User: What chemical problem does this site on a nucleotidyltransferase from a Planctomycetota bacterium pose?

Advisor: It is a mostly helical surface where small residues and exposed hydrophobic side chains lie among polar and charged groups. A binder has to cover the greasy parts without leaving buried polar groups unpaired. Every structure and binding outcome discussed here is computed, not measured.

User: Here is the target: MRLDLTNLGNAVDSLEAALKALGSCQGESFSVEIRETIKAGVVQNFEISYEMGWKFMKRWITGKLGTAALEGLSRKELFRLAGENGFIDNVEGWILFHHLRNQTTHTYSSDRADEVLDASPNLLSACRKLYQVIAKDND

And the starting minibinder: SDDDDDDAEDEEFIEAIMDEMYKQQRRLIKALEKALEKAEENNNPELAEAIREFIKRNKIIHAYNIKQIGIIIKPIIGGGAAEEEEEEED

Here is the predicted structure of the unmutated complex.
Amino acid sequence: MRLDLTNLGNAVDSLEAALKALGSCQGESFSVEIRETIKAGVVQNFEISYEMGWKFMKRWITGKLGTAALEGLSRKELFRLAGENGFIDNVEGWILFHHLRNQTTHTYSSDRADEVLDASPNLLSACRKLYQVIAKDND
Amino acid sequence: SDDDDDDAEDEEFIEAIMDEMYKQQRRLIKALEKALEKAEENNNPELAEAIREFIKRNKIIHAYNIKQIGIIIKPIIGGGAAEEEEEEED
């Protein structure tokens, strides 16, 4: 089975670029306006990477285990199944990313944006690991 | 099994998310371009380069979203090679 990883790779690269830009604007001499724009960009790229990550996870599991294995599964059950099969190694992290993603679409606040910002390096790492798992067996 | 039905549900959900993400990406790219101008005006070359790279990466995703919305997705290996073509109608 072979997946086209281009969109997942692009999402990972964009989230990495977002976090590097955020890191470059942390000093006291930088405009609050620039920093807030970059923070919004990190949050948006968190959302993109989360959506790409779980969708590629689902596609990969479907190819390895068949469509019937996914019937009726909740998002949390999808992550547990992926963990049981060694496709991800941090099920609780993916559950947290799911929770944070739902909160960004329901109610926006600066406190919730900060939670997303804090989780974004972990999502980047999780999506890279997923990319590597798929790429290793992707033939 | 009904792979087309599953694909249709996932496709519809993906399309709705991609449409909203497309709109948000356009707004983000414009805001980052203004932030880049300010970083250059403030003589912050390291910040300017980081913002430029961020814009570049978001434009790559944005271009792929346009292709997904308006063009047939390339088939998975096993059905023949799809050539990359720039669409001439747009």
């Amino acid at each position: 089975m072979r997946l086209d990883l281009t969109n997942l790779g692009n999402a990972v690269d964009s989230l990495e670029a977002a976090l590097k830009a955020l890191g470059s604007c942390q000093g006291e001499s930088f405009s609050v306006e620039i920093r807030e724009t970059i923070k919004a960009g990190v949050v948006q790229n968190f959302e993109i990477s989360y959506e790409m990550g779980w969708k590629f996870m689902k596609r990969w599991i479907t190819g390895k285990l068949g469509t019937a294995a996914l019937e009726g599964l909740s998002r949390k059950e999808l992550f547990r199944l992926a963990g049981e099969n060694g496709f991800i190694d941090n099920v609780e992290g993916w559950i947290l990313f799911h929770h944070l993603r739902n909160q960004t679409t329901h109610t926006y606040s600066s406190d919730r944006a900060d939670e997303v910002l804090d989780a974004s390096p972990n999502l980047l790492s999780a999506c890279r690991k997923l990319y590597q798992v798929i790429a290793k067996d992707n033939d | 099994s009904d792979d087309d039905d599953d694909d249709a549900e996932d496709e519809e959900f993906i399309e709705a998310i991609m449409d909203e993400m497309y709109k948000q990406q356009r707004r983000l790219i414009k805001a980052l371009e203004k932030a880049l101008e300010k970083a250059e005006e403030n003589n912050n070359p390291e910040l300017a380069e980081a913002i430029r790279e961020f814009i570049k990466r978001n434009k790559i995703i944005h271009a792929y979203n346009i292709k997904q919305i308006g063009i047939i997705i390339k088939p998975i290996i096993g059905g023949g090679a799809a050539e990359e073509e720039e669409e001439e109608e747009d």

The first candidate has isoleucine in place of binder Leu28 and valine in place of Ala35, both in the first helix, plus alanine in place of loop residue Ile77. How does it fare?

Advisor: Predicted affinity is lower. Leu28 rests on the target's Gly41 and Gln44, whereas isoleucine meets Ala40 as the binder shifts. Val35 adds target Thr37 to its contact with Ile34, and position 77 makes no lasting contact either way. Branching near the backbone may fit poorly here, but the swaps cannot be separated. The start remains the current lead.

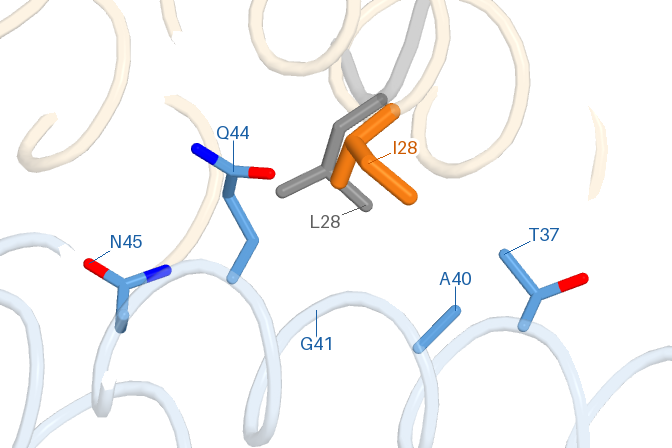
Isoleucine (orange) in place of Leu28 (gray), with target Ala40, Gly41 and Gln44 in blue. Throughout, dashed lines are the polar contacts of just the one model drawn; the description keeps to bonds found in a majority of the models.

User: What about valine in place of Ile17 and tyrosine in place of Gln24, both in the first helix?

Advisor: Predicted affinity is far lower, and no reliable binding arrangement emerges. In the current lead, Ile17 only grazes target Glu51, while Gln24 has a backbone-mediated hydrogen bond with target Gln44. A rigid ring may suit that polar spot badly.

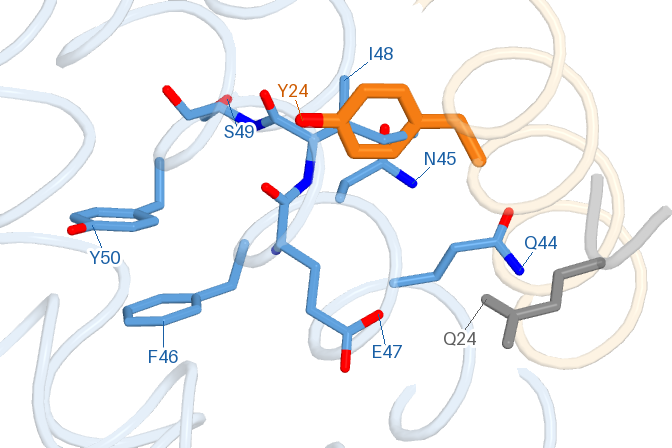
Tyrosine in place of Gln24, overlaid on the earlier pose near target Gln44, Glu47 and Ile48.

User: And asparagine in place of Gln24, with isoleucine in place of Asn44, in the loop between the helices?

Advisor: Again predicted affinity is much lower, with no dependable pose. Asparagine may be too short to reach target Gln44. Binder Asn44 lies against target Phe30, and isoleucine could disturb that turn.

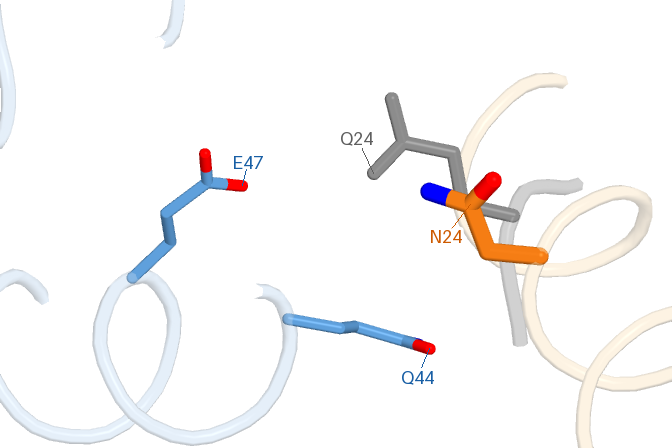
Asparagine in place of Gln24, beside target Gln44 and Glu47.

User: Phenylalanine in place of Gln24, and glycine in place of Ala39, late in the first helix?

Advisor: This gives far lower predicted affinity and an uncertain placement. Phenylalanine has no polar group to offer around target Gln44. Ala39 hardly touches target Ile34, but glycine tends to loosen helices, so either swap could be responsible.

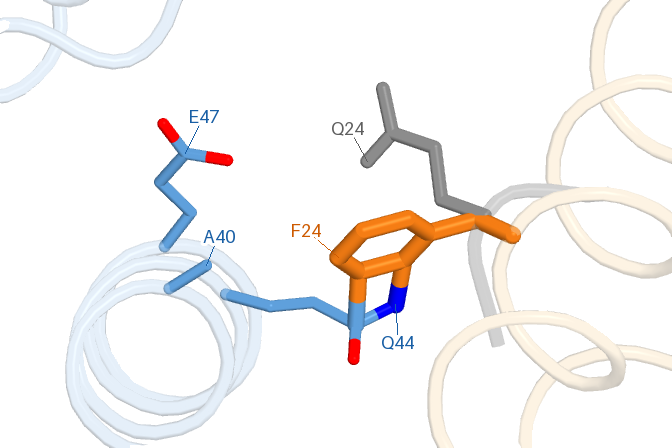
Phenylalanine in place of Gln24, near target Ala40, Gln44 and Glu47.

User: Next is valine in place of Leu32 and, in the second helix, phenylalanine in place of Ile51 and methionine in place of Asn58.

Advisor: Predicted affinity is lower by a wide margin, and the complex is poorly defined. Leu32 normally meets target Thr37, and Ile51 meets target Ile38. Asn58 hydrogen-bonds to the target's Ser14 and Asn45, so methionine could leave those groups covered but unpaired.

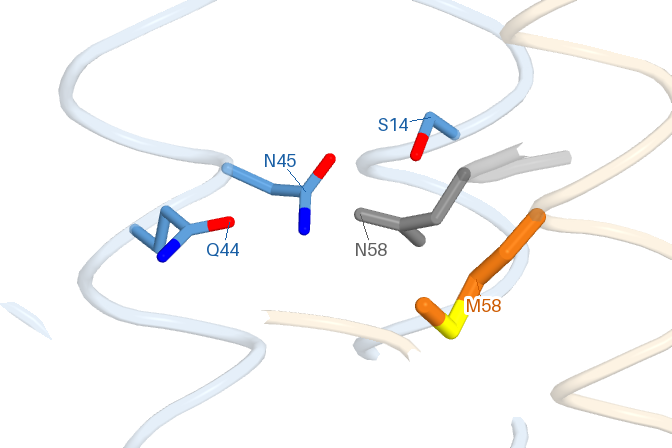
Methionine in place of Asn58, overlaid on the earlier pose beside target Ser14 and Asn45.

User: How about valine in place of Met21, in the first helix, and glutamate in place of Ile51?

Advisor: The pair has far lower predicted affinity and no trustworthy pose. Valine lacks the reach that takes Met21 to target Ile48, and glutamate would put a charge against hydrophobic target Ile38. Both are plausible costs.

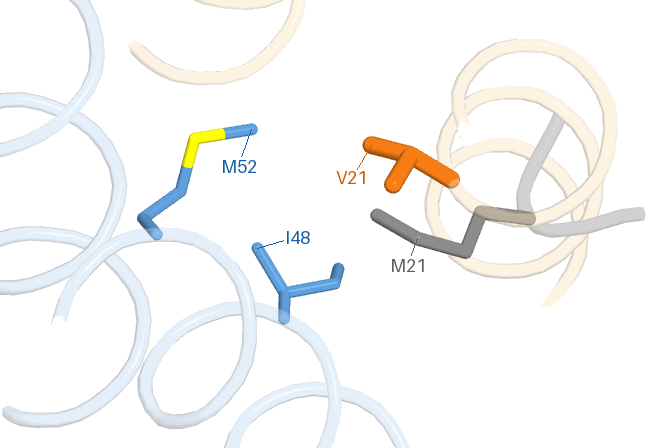
Valine in place of Met21, overlaid on the earlier pose near target Ile48 and Met52.

User: Tyrosine in place of Leu28, phenylalanine in place of Lys38 and tyrosine in place of Arg57?

Advisor: Predicted affinity comes out much lower, without a settled pose. Lys38 and Arg57, one on each helix, form salt bridges with the target's Glu33 and Asp13, which neutral rings cannot replace. Tyrosine may also crowd the space over target Gly41.

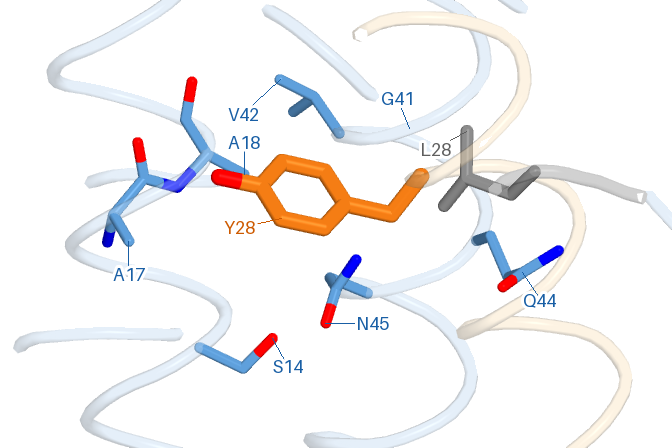
Tyrosine in place of Leu28, overlaid on the earlier pose near target Gly41, Gln44 and Asn45.

User: What of lysine in place of Ala31 in the first helix, glutamine in place of Asn44, and leucine in place of Ile61 in the second helix?

Advisor: Predicted affinity is higher, making this the current lead. The longer binder Gln44 keeps the contact with target Phe30 and hydrogen-bonds to the backbone of target Ser29. Leu61 stays on the target's Asn10 and Ile48 while trading Ser14 for Ala11. Lys31, like the alanine, only brushes target Thr37. Elsewhere, binder Gln68 and Ile72 reach the target's Asn7 and Phe56. The new hydrogen bond and repacking may both help.

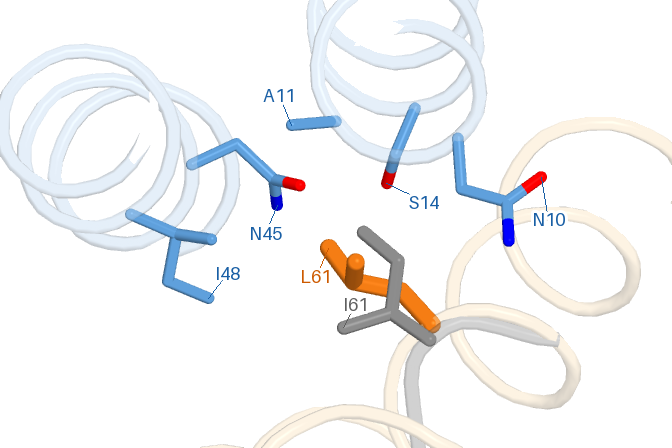
Leucine in place of Ile61, among target Asn10, Ala11, Ser14 and Ile48.

User: From there, glutamate in place of Lys38, and asparagine in place of Ala50 in the second helix?

Advisor: Predicted affinity is about the same, so neither is kept. Glu38 still touches target Ile34 and hydrogen-bonds to Ser31, but now faces the like charge of Glu33. Asn50 keeps target Ala21, adds Lys20 and hydrogen-bonds to Ser24. The contacts from binder Gln68 and Ile72 disappear, so gains and losses may cancel.

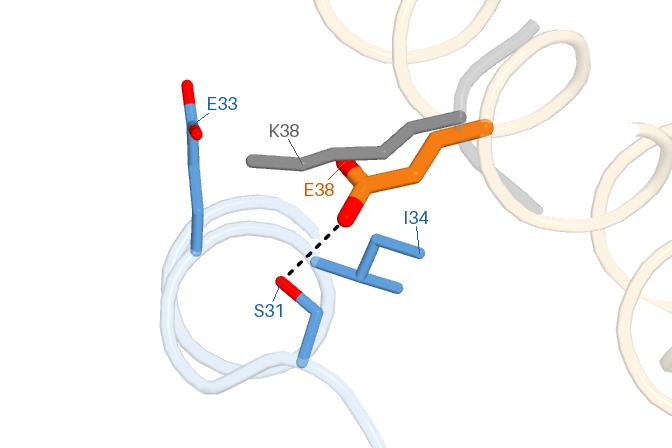
Glutamate in place of Lys38, beside target Ser31, Glu33 and Ile34.

User: Glutamine in place of Tyr64, late in the second helix, and alanine in place of Glu84, in the tail?

Advisor: There is little change in predicted affinity, and the current lead stays. Tyr64 skims target Asn10, while glutamine hydrogen-bonds to both Asn7 and Asn10 in a shifted pose. Ala84 loses a faint touch on target Arg59. The new bonds may merely replace bonds to water.

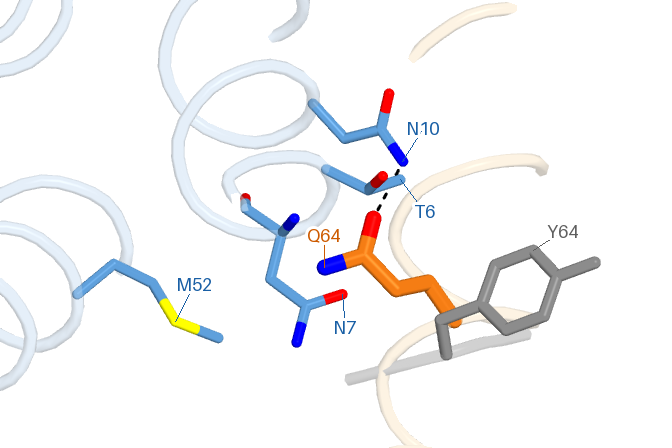
Glutamine in place of Tyr64, near target Asn7 and Asn10.

User: Aspartate in place of Ile14 and lysine in place of Gln24, both in the first helix?

Advisor: This candidate has higher predicted affinity and becomes the current lead. Ile14 has no stable contact, but aspartate forms a salt bridge with target Lys55, despite nearby Glu51. Lys24 lies along target Gln44 and pairs with Glu47. The binder shifts, bringing its Ile66 onto target Ile48 and its Ile69 onto target Lys55 and Phe56, while Gln68 and Ile72 give up their packing. Charge pairing is a likely explanation, though neither swap is tested alone.

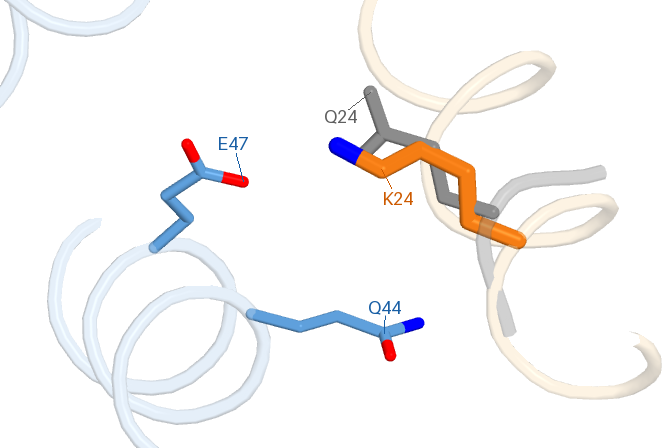
Lysine in place of Gln24, with target Gln44 and Glu47.

User: Now asparagine in place of Ala50 together with glutamine in place of Tyr64?

Advisor: Predicted affinity is essentially unchanged, and both are set aside. Asn50 again hydrogen-bonds to target Ser24, and Gln64 exchanges tyrosine's packing on target Thr6 for bonds to Asn7 and Asn10. However, the pose moves, binder Gln25 leaves target Ile48, and binder Gln68 and Gly70 lose hydrogen bonds.

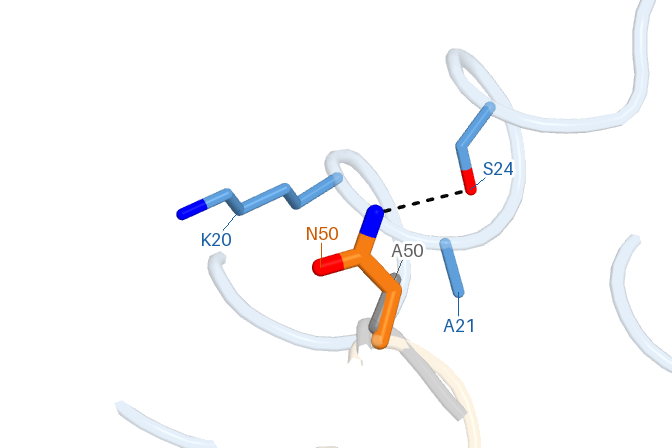
Asparagine in place of Ala50, beside target Lys20, Ala21 and Ser24.

User: Leucine in place of Phe54, midway along the second helix, glutamine in place of Tyr64, and alanine in place of tail residue Glu88?

Advisor: Predicted affinity holds about level, leaving the current lead in place. Phe54 covers the target's Ala17, Ala18, Ala21 and Gly41; leucine covers only Ala17 and Ala18. Gln64 bonds to target Asn7, and position 88 stays out of contact. As the binder shifts, its Leu32, Ile60 and Leu61 gain packing and its Ile69 loses some, perhaps balancing out.

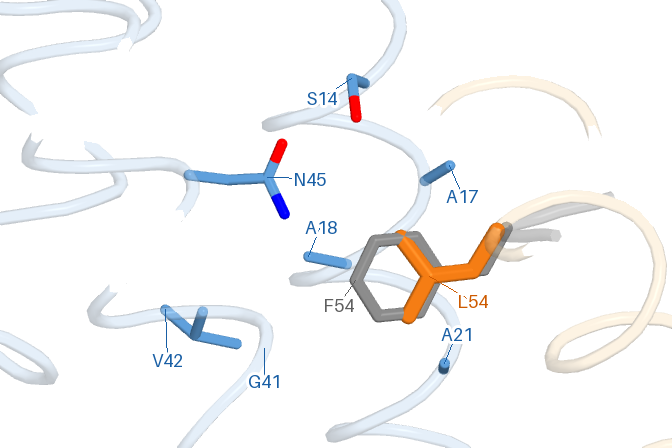
Leucine in place of Phe54, near target Ala17, Ala18, Ala21 and Gly41.

User: Lysine in place of binder Gln44, isoleucine in place of Leu47 early in the second helix, and valine in place of loop residue Ile69?

Advisor: Predicted affinity is similar, so none is carried forward. Lys44 stays on target Phe30 and trades the Ser29 bond for a salt bridge with Glu28. Ile47 keeps the target's Ser24, Cys25 and Phe30, exchanging Ile34 for Glu28. Val69 still covers target Met52, Lys55 and Phe56, and adds a backbone hydrogen bond with Arg59. These look like even trades.

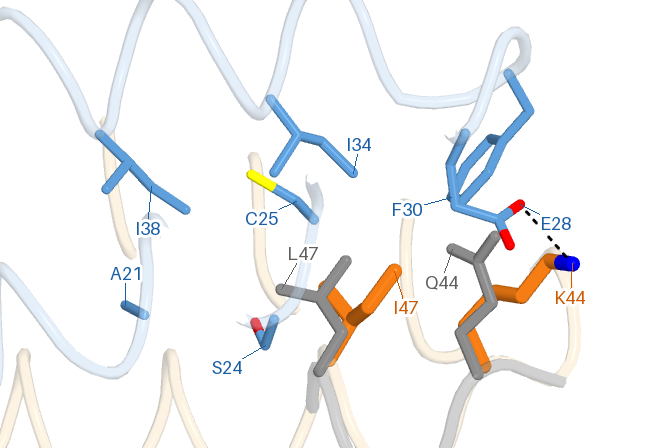
Isoleucine in place of Leu47 and lysine in place of Gln44, near target Cys25, Glu28 and Phe30.

User: Glutamate in place of Asp3 near the N-terminus, isoleucine in place of Met21, and phenylalanine in place of Leu32?

Advisor: Far lower predicted affinity results. Position 3 stays clear of the target. Met21 spans the target's Glu47, Ile48 and Glu51, but isoleucine retains only Ile48. Phe32 presses onto target Thr37, Ile38 and Gly41, where leucine has only a light touch. The ring may wedge the partners apart, since the pose shifts and binder Leu47, Phe54 and Ile66 all lose packing.

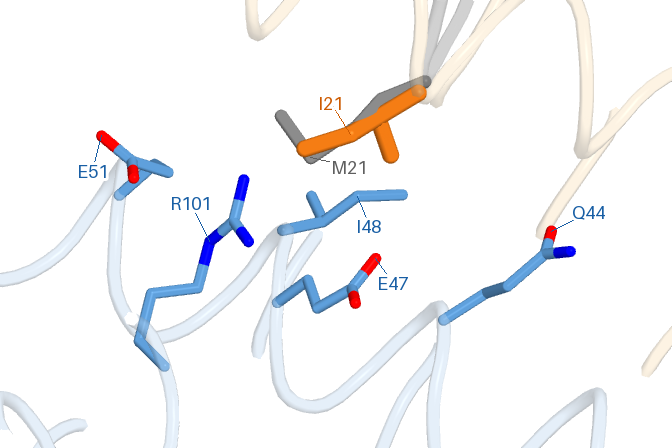
Isoleucine in place of Met21, near target Glu47, Ile48 and Glu51.

User: Proline in place of Leu28 and tyrosine in place of Ala39?

Advisor: Predicted affinity is much lower. Proline leaves the target's Gly41 and Gln44, merely grazing Thr37, and probably distorts the helix. Tyr39 settles on target Ile34 and binder Leu32 gains packing, but in the shifted pose binder Lys38 loses its salt bridge and binder Gln44 its bond to target Ser29.

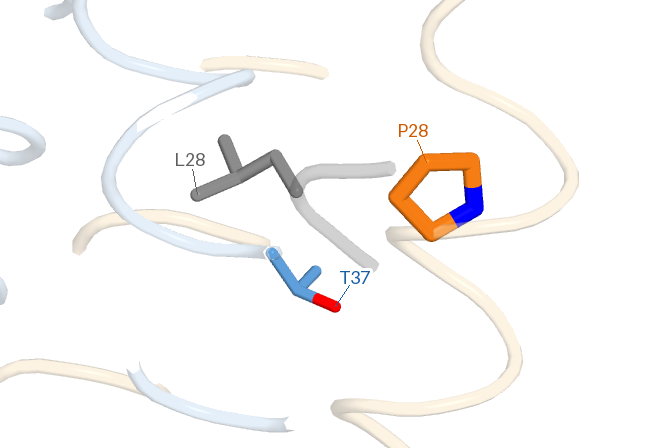
Proline in place of Leu28 near target Thr37, with the old binder overlaid on the new pose.

User: Which design is best overall?

Advisor: The current lead, carrying Asp14, Lys24, Lys31, Gln44 and Leu61. Its predicted affinity is far higher than the start's, and its interface is modelled with confidence.

Its sequence: SDDDDDDAEDEEFDEAIMDEMYKKQRRLIKKLEKALEKAEENNQPELAEAIREFIKRNKILHAYNIKQIGIIIKPIIGGGAAEEEEEEED

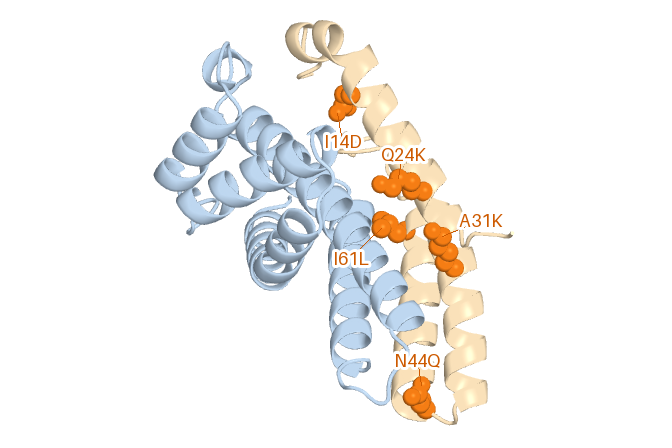
The final complex, with the target pale blue, the binder pale orange and the changed side chains as orange spheres.

User: So what does this target want from a binder?

Advisor: The predictions favor two helices with a well-fitted hydrophobic face, although swaps always come in groups, so individual roles are inferred. Binder Met21 reaches over target Ile48, Leu28 covers target Gly41, Ile51 meets target Ile38, and Leu61 lies by target Ala11. Binder positions 47, 54 and 69 accept the other hydrophobic side chains tried.

Around that face, the predictions favor complementary charges: binder Asp14, Lys24, Lys38 and Arg57 opposite the target's Lys55, Glu47, Glu33 and Asp13. Binder Asn58 supplies hydrogen bonds to target Ser14 and Asn45, and a long polar side chain suits binder position 44. Extra hydrogen bonds from positions 50 and 64 bring no net predicted gain.

Swaps to avoid, judging by the candidates with lower predicted affinity, include valine or isoleucine at binder position 21, rings or asparagine at 24, departures from leucine at 28 or 32, bulk or charge at 51, and proline or glycine in the first helix.